The starting design is a nanobody (VHH) directed at a DUF4440 domain-containing protein from the Terrabacteria group, and modelling cannot say with any confidence how it sits on that target. All structures and binding effects here come from building and assessing computer models, not from measurement.

Target sequence: MSKHTELQIIEIEERLRQAMLKSDLAELDALIAPELIFTGYLGQLVSKEQDLDMHRSGAIAIQSIMPSERQIQLNDGFSIVSVRMYMSSSYQGTQMEGNFRFTRVWAVSSVGLLQIVAGHVGMVAS

Starting design: EVQLVESGGGLVQPGGSLRLSCAASGFTFRVSVMGWFRQAPGQEREFVALINWRDGKTDYEDSAKGRFTISRDNAKNTVYLQMNSLKPEDTGVYFCAALAKKPGSKRALEYWGQGTQVTVSS

In silico complex, binder last:
Amino acid sequence: MSKHTELQIIEIEERLRQAMLKSDLAELDALIAPELIFTGYLGQLVSKEQDLDMHRSGAIAIQSIMPSERQIQLNDGFSIVSVRMYMSSSYQGTQMEGNFRFTRVWAVSSVGLLQIVAGHVGMVAS
Amino acid sequence: EVQLVESGGGLVQPGGSLRLSCAASGFTFRVSVMGWFRQAPGQEREFVALINWRDGKTDYEDSAKGRFTISRDNAKNTVYLQMNSLKPEDTGVYFCAALAKKPGSKRALEYWGQGTQVTVSS
């Protein structure tokens, strides 16, 4: 498999940020692997279809995402990102504003595209 | 620790030019990417231009293509943004950003400058 650079990871992370802000279903579909394993901030598992459904229905609506403290680790066959995101969002009817930390694994998926294959989001205290 | 210091911002008329620079210090670090983001009041920070430090490959947001040029001076650990044909929409605080690795680490960490104001106004 081709090795990706930090620049390529920064670029695809920005595509994801914009797709989340806009609830851009086509971009989210292109960026998320069908085999996604994702854990939400309450410990719940979220499939690709569930994530897309939340954006489609408006159950998640994000007004702002300000990333900071990004770390990128390139490995053979996958890359790991940890990023702090200060977010203003509506989630399942509740308006929230605060800091979250996302860990994402990017890999070339079964369809030959660089996609998110795994992730976890936690709330950052204070 | 890495420190990023921007300069070159200012007030300019539409159609004018500015050259931003950003010097990175903290020389035990290995820079892998540097570039520029901008933020207008009340808006989200947005990508402007990035340059891969090793091979010099660049990436630009769409409105910057053909008007802005990012370049680097590896010897000075400095990145430049030449901004031509400036428009009022280019107004904002321009932040230098870098992705750099500590010696012996696989992990690239993100660093930001304080920002420099660019105002394009007639």
């Amino acid at each position: 498999m081709s090795k990706h650079t930090e620049l390529q990871i920064i670029e695809i992370e920005e595509r994801l940020r914009q797709a989340m802000l806009k609830s851009d279903l086509a971009e989210l579909d292109a960026l998320i692997a069908p085999e996604l394993i994702f854990t939400g901030y309450l410990g719940q598992l979220v499939s690709k279809e569930q994530d897309l459904d939340m954006h489609r229905s408006g159950a998640i609506a994000i007004q702002s995402i300000m990333p900071s403290e990004r770390q990128i680790q390139l490995n053979d066959g996958f890359s790991i990102v940890s990023v702090r995101m200060y977010m203003s969002s509506s989630y399942q009817g509740t308006q929230m504003e605060g800091n979250f930390r996302f860990t994402r694994v990017w890999a070339v998926s079964s369809v030959g595209l660089l996609q998110i294959v795994a992730g976890h989001v936690g709330m950052v205290a204070s | 620790e890495v420190q990023l210091v921007e300069s070159g911002g200012g007030l300019v008329q539409p159609g004018g030019s500015l050259r931003l620079s950003c010097a990175a210090s903290g020389f035990t670090f290995r820079v892998s990417v540097m570039g520029w983001f901008r933020q207008a009041p009340g808006q989200e920070r947005e990508f402007v231009a990035l340059i891969n430090w090793r091979d010099g490959k660049t990436d630009y947001e769409d409105s910057a293509k053909g008007r802005f040029t990012i370049s680097r001076d590896n010897a000075k650990n400095t990145v430049y943004l030449q901004m031509n044909s400036l428009k009022p929409e280019d107004t904002g605080v321009y932040f230098c950003a870098a992705l750099a690795k500590k010696p012996g680490s696989k992990r690239a960490l993100e660093y930001w400058g304080q920002g420099t104001q660019v105002t394009v106004s007639s």

Residues are numbered sequentially along each chain, not by an antibody scheme. Each trial makes one swap in the binder's parent sequence, meaning the best design so far, and is compared with it.

## Trial 1: Leu99

Gain, loss or no change from isoleucine in place of Leu99, in CDR3?

Prediction: No real change. Neither version settles reliably on the target, so there are no contacts to compare. The parent sequence stays.

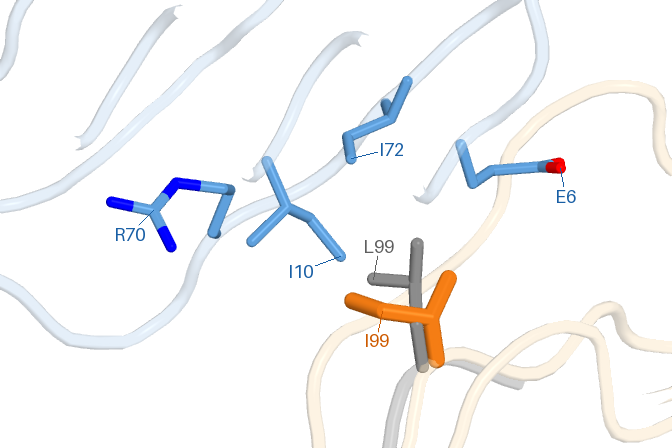
Isoleucine (orange) in place of Leu99 (gray), with target Glu6, Ile10, Arg70 and Ile72 in blue. In every panel, a dashed line is a polar contact in that particular model; the description keeps to bonds found in a majority of the models.

## Trial 2: Leu99

Does tryptophan in place of Leu99 strengthen the binder's modelled hold on the target?

Prediction: Yes, greatly. The binder now takes up a defined position, with Trp99 against Ile10 on a target helix. The broad ring probably covers this hydrophobic side chain better than leucine or isoleucine can. Trp99 joins the parent sequence.

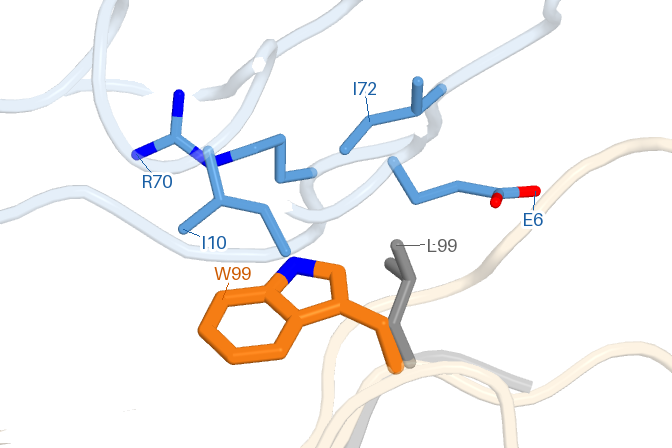
Tryptophan in place of Leu99, with target Glu6, Ile10, Arg70 and Ile72.

## Trial 3: Lys101

Does histidine in place of Lys101, in CDR3, leave computed affinity intact?

Prediction: Affinity actually increases. A salt bridge to target Glu6 becomes a hydrogen bond, and binder Ser32 also bonds to Glu6, while binder Asp59 leaves target Glu11. The shorter histidine may let Ser32 share the glutamate. His101 is carried forward.

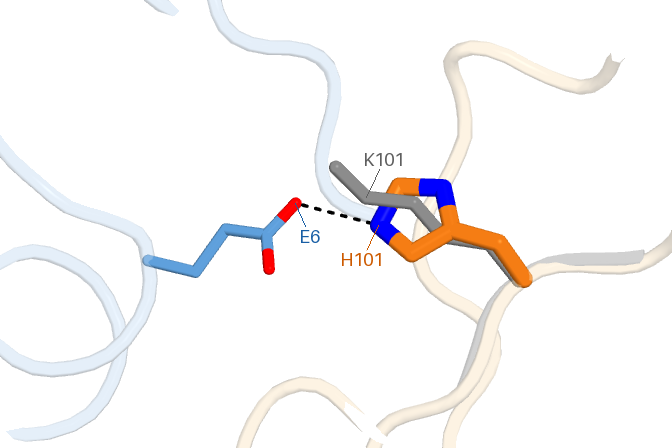
Histidine in place of Lys101, with target Glu6.

## Trial 4: Ala108

Should leucine in place of Ala108, in CDR3, go into affinity maturation?

Prediction: No; it seems to undermine binding. Like alanine, leucine touches target Glu6 and pairs its backbone with target Ile72. It adds packing against Ile72, and contacts appear elsewhere, but binder Ser32 loses its bond to Glu6, perhaps through crowding. Ala108 stays.

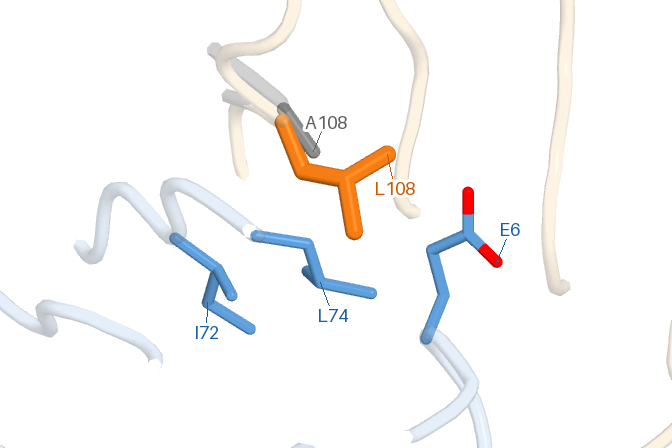
Leucine in place of Ala108, with target Glu6, Ile72 and Leu74.

## Trial 5: Trp99

Is the variant with leucine in place of Trp99 predicted to bind more strongly?

Prediction: No, it appears to bind far more weakly. Leucine still meets target Ile10 and also touches Glu6, but binder Ser32 loses its bond to Glu6 and binder Phe47 leaves target Glu14. New contacts elsewhere do not compensate, suggesting that the large ring helps seat the whole binder. Trp99 stays.

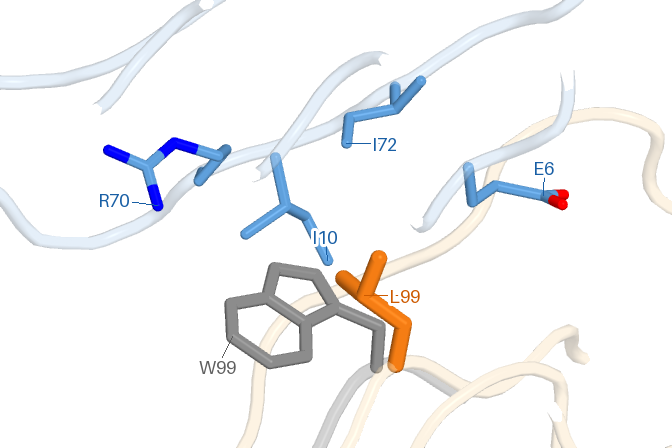
Leucine in place of Trp99, with target Glu6, Ile10, Arg70 and Ile72.

## Trial 6: Glu110

Does expected binding get worse or better with tryptophan in place of Glu110, in CDR3?

Prediction: Much worse, most likely. Glutamate lies against Arg70 in a target loop, forming a salt bridge and a hydrogen bond between backbones. With bulky, uncharged tryptophan, the binder can no longer be placed reliably, plausibly because the charge pairing is gone. Glu110 stays.

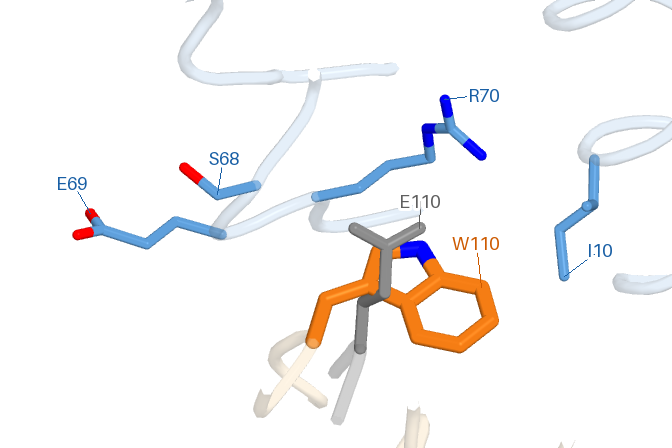
Tryptophan in place of Glu110, with target Ile10, Ser68, Glu69 and Arg70.

## Trial 7: Ala108

Gain, loss or no change from aspartate in place of Ala108?

Prediction: A large loss. The backbone bond to target Ile72 survives, but a negative charge now presses on target Glu6, and binder His101 loses its bond there. Repulsion probably adds to the crowding suspected with leucine. Ala108 is kept.

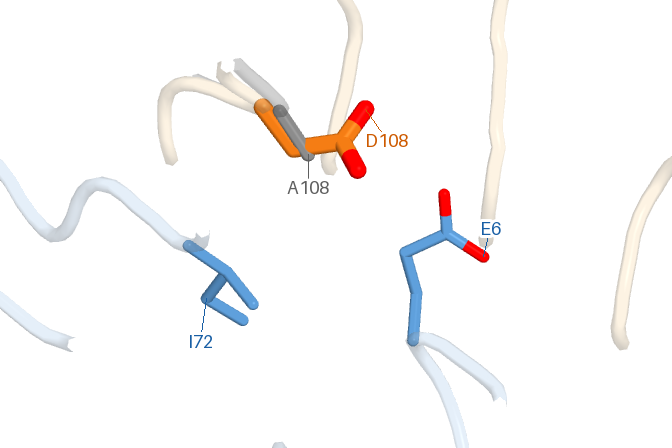
Aspartate in place of Ala108, with target Glu6 and Ile72.

## Trial 8: Ser32

Does aspartate in place of Ser32, in CDR1, strengthen the modelled grip?

Prediction: No, binding gets much weaker. Serine hydrogen-bonds to target Glu6, whereas aspartate loses that bond and sets one carboxylate beside another. The like charges presumably repel. Ser32 stays.

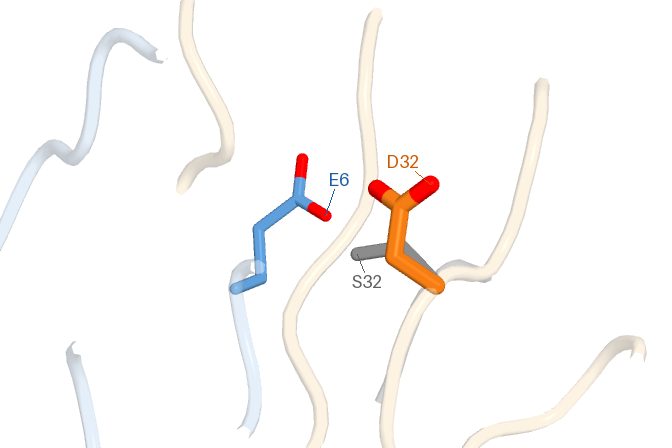
Aspartate in place of Ser32, with target Glu6.

## Trial 9: Arg107

Does valine in place of Arg107, in CDR3, leave computed affinity intact?

Prediction: Yes, essentially intact. Arginine touches and hydrogen-bonds to Gln71 on a target strand. Valine gives up the bond but rests on both Gln71 and neighbouring Gln73, apparently an even trade. The parent sequence keeps Arg107.

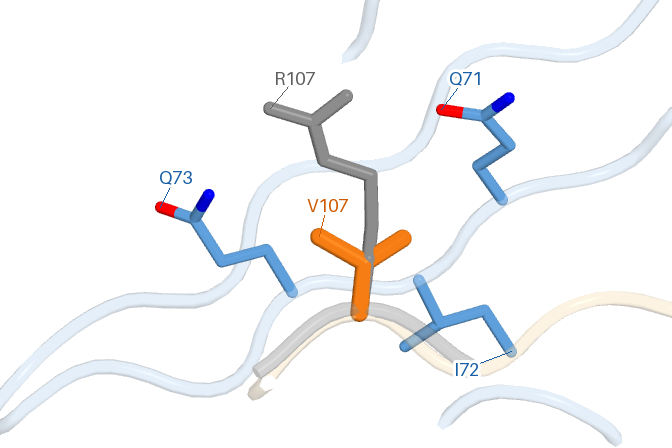
Valine in place of Arg107, with target Gln71, Ile72 and Gln73.

## Trial 10: Arg107

Should threonine in place of Arg107 go into affinity maturation?

Prediction: Optional; binding seems unaffected. Threonine still leans on target Gln71 but hydrogen-bonds to Gln73 instead. With arginine, valine and threonine all comparable, neither length nor positive charge looks necessary here. The swap is not carried forward.

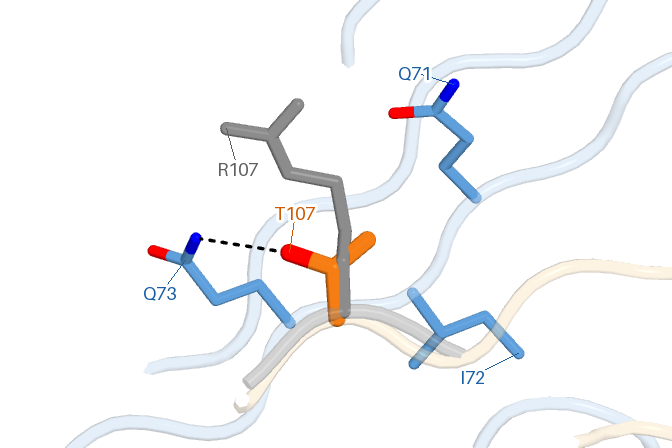
Threonine in place of Arg107, with target Gln71, Ile72 and Gln73.

## Trial 11: Leu50

Is the variant with threonine in place of Leu50, in CDR2, predicted to bind more strongly?

Prediction: No, it appears to bind far more weakly. Leucine nestles against Leu7 and Ile10 on the target helix, and with threonine no dependable binding position emerges. The shorter, more polar side chain probably cannot cover this hydrophobic patch. Leu50 stays.

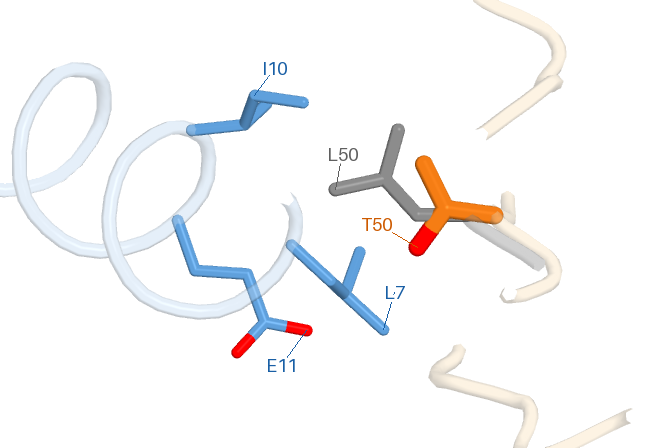
Threonine in place of Leu50, with target Leu7, Ile10 and Glu11.

## Trial 12: His101

Does expected binding get worse or better with arginine in place of His101?

Prediction: Worse, most likely. Histidine's hydrogen bond to target Glu6 becomes a salt bridge and, although contacts form elsewhere, binder Ser32 loses its bond to Glu6. This mirrors lysine, suggesting that fit around the glutamate matters more than opposite charge. His101 stays.

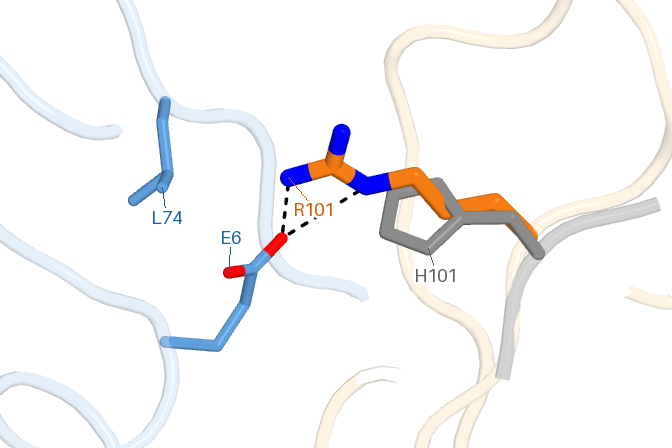
Arginine in place of His101, with target Glu6 and Leu74.

## Trial 13: Lys106

Gain, loss or no change from arginine in place of Lys106, in CDR3?

Prediction: No appreciable change. Both side chains lie on target Gln73 and hydrogen-bond to target Asn75. Arginine also bonds to the backbone of target Leu74, without evident benefit. Lys106 is kept.

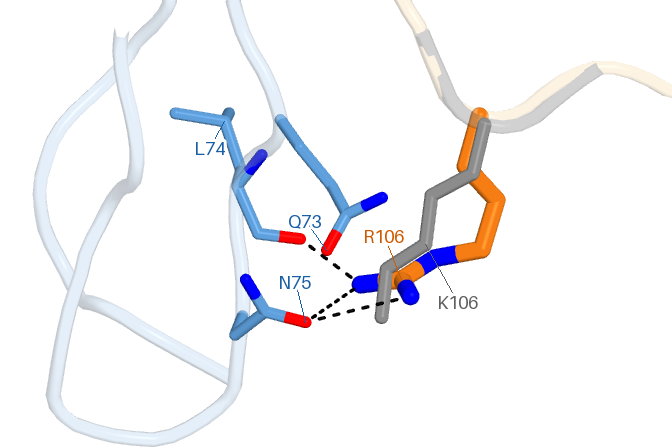
Arginine in place of Lys106, with target Gln73, Leu74 and Asn75.

## Trial 14: Leu109

Does valine in place of Leu109, in CDR3, strengthen the modelled hold?

Prediction: No, binding gets weaker. Either residue touches target Gln71, so that contact does not explain the drop. Binder Ser32 loses its bond to target Glu6, which may reflect a shift in how the binder sits. Leu109 stays.

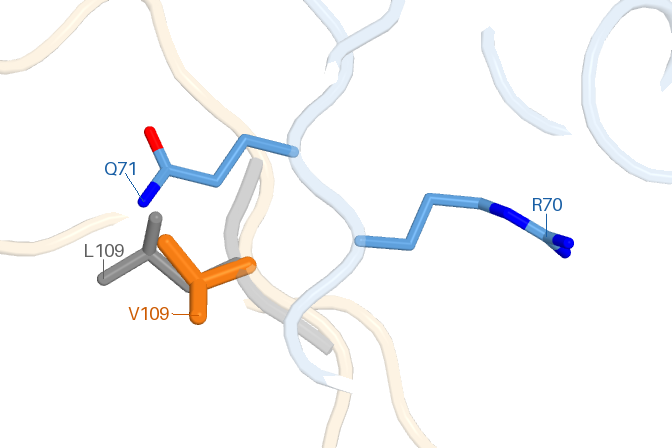
Valine in place of Leu109, with target Arg70 and Gln71.

## Trial 15: Ala100

Does isoleucine in place of Ala100, in CDR3, leave computed affinity intact?

Prediction: Affinity in fact rises. Neither residue makes lasting contact with the target, so the contacts offer no explanation. The larger side chain might steady the loop between binder Trp99 and His101. Ile100 joins the parent sequence.

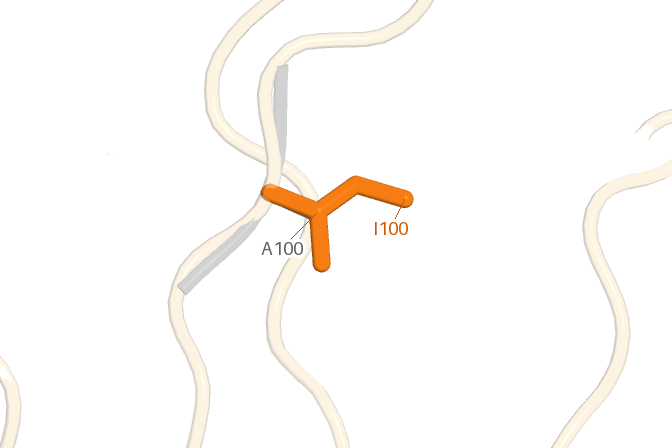
Isoleucine in place of Ala100, with no target residue near enough to be drawn.

## Trial 16: Glu110

Should aspartate in place of Glu110 go into affinity maturation?

Prediction: No; it seems to undermine binding severely. Aspartate still touches target Arg70 and bonds to its backbone, but the salt bridge disappears, as does the bond from binder Arg45 to the backbone of target Pro67. The charge is the same, so the shorter reach is the likely cause. Glu110 stays.

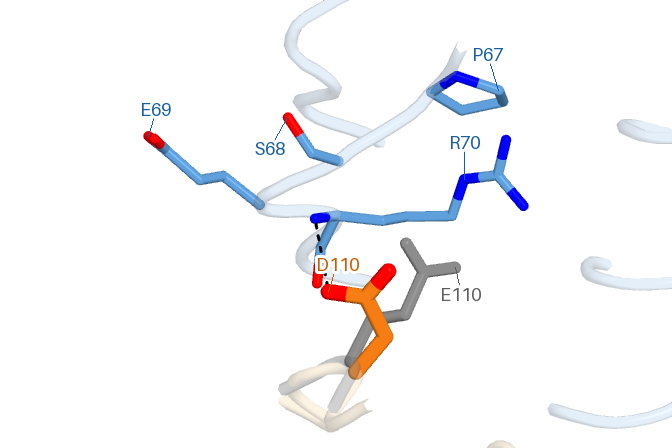
Aspartate in place of Glu110, with target Pro67, Ser68, Glu69 and Arg70.

## Which design ranks highest?

The best variant has tryptophan in place of Leu99, isoleucine in place of Ala100 and histidine in place of Lys101. It is predicted to bind far better than the start, and its interface is modelled with confidence.

Final design: EVQLVESGGGLVQPGGSLRLSCAASGFTFRVSVMGWFRQAPGQEREFVALINWRDGKTDYEDSAKGRFTISRDNAKNTVYLQMNSLKPEDTGVYFCAAWIHKPGSKRALEYWGQGTQVTVSS

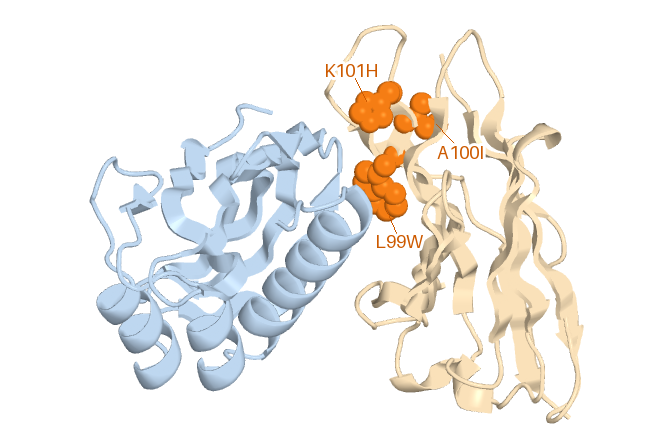
The whole final complex, with the target pale blue, the binder pale orange and the side chains that differ from the start as orange spheres.

## What does this target want from a binder?

On the target helix, the predictions favor generous hydrophobic cover for Ile10, supplied by binder Trp99 and Leu50. Around target Glu6 they favor compact hydrogen-bonding partners, binder Ser32 and His101, with little Ala108 alongside. Target Arg70 calls for an acid long enough to form a salt bridge, as binder Glu110 does.

Along the target strand, the binder's backbone pairs with Ile72, and leucine is preferred to valine at binder position 109. Binder positions 106 and 107 tolerate the swaps tried, and position 100 does better with isoleucine despite having no stable target contact.

The predictions argue against acids at binder positions 32 and 108, added bulk at 108, long positive side chains at 101, smaller side chains at 50 and 99, and swaps at 110 that give up the salt bridge to target Arg70.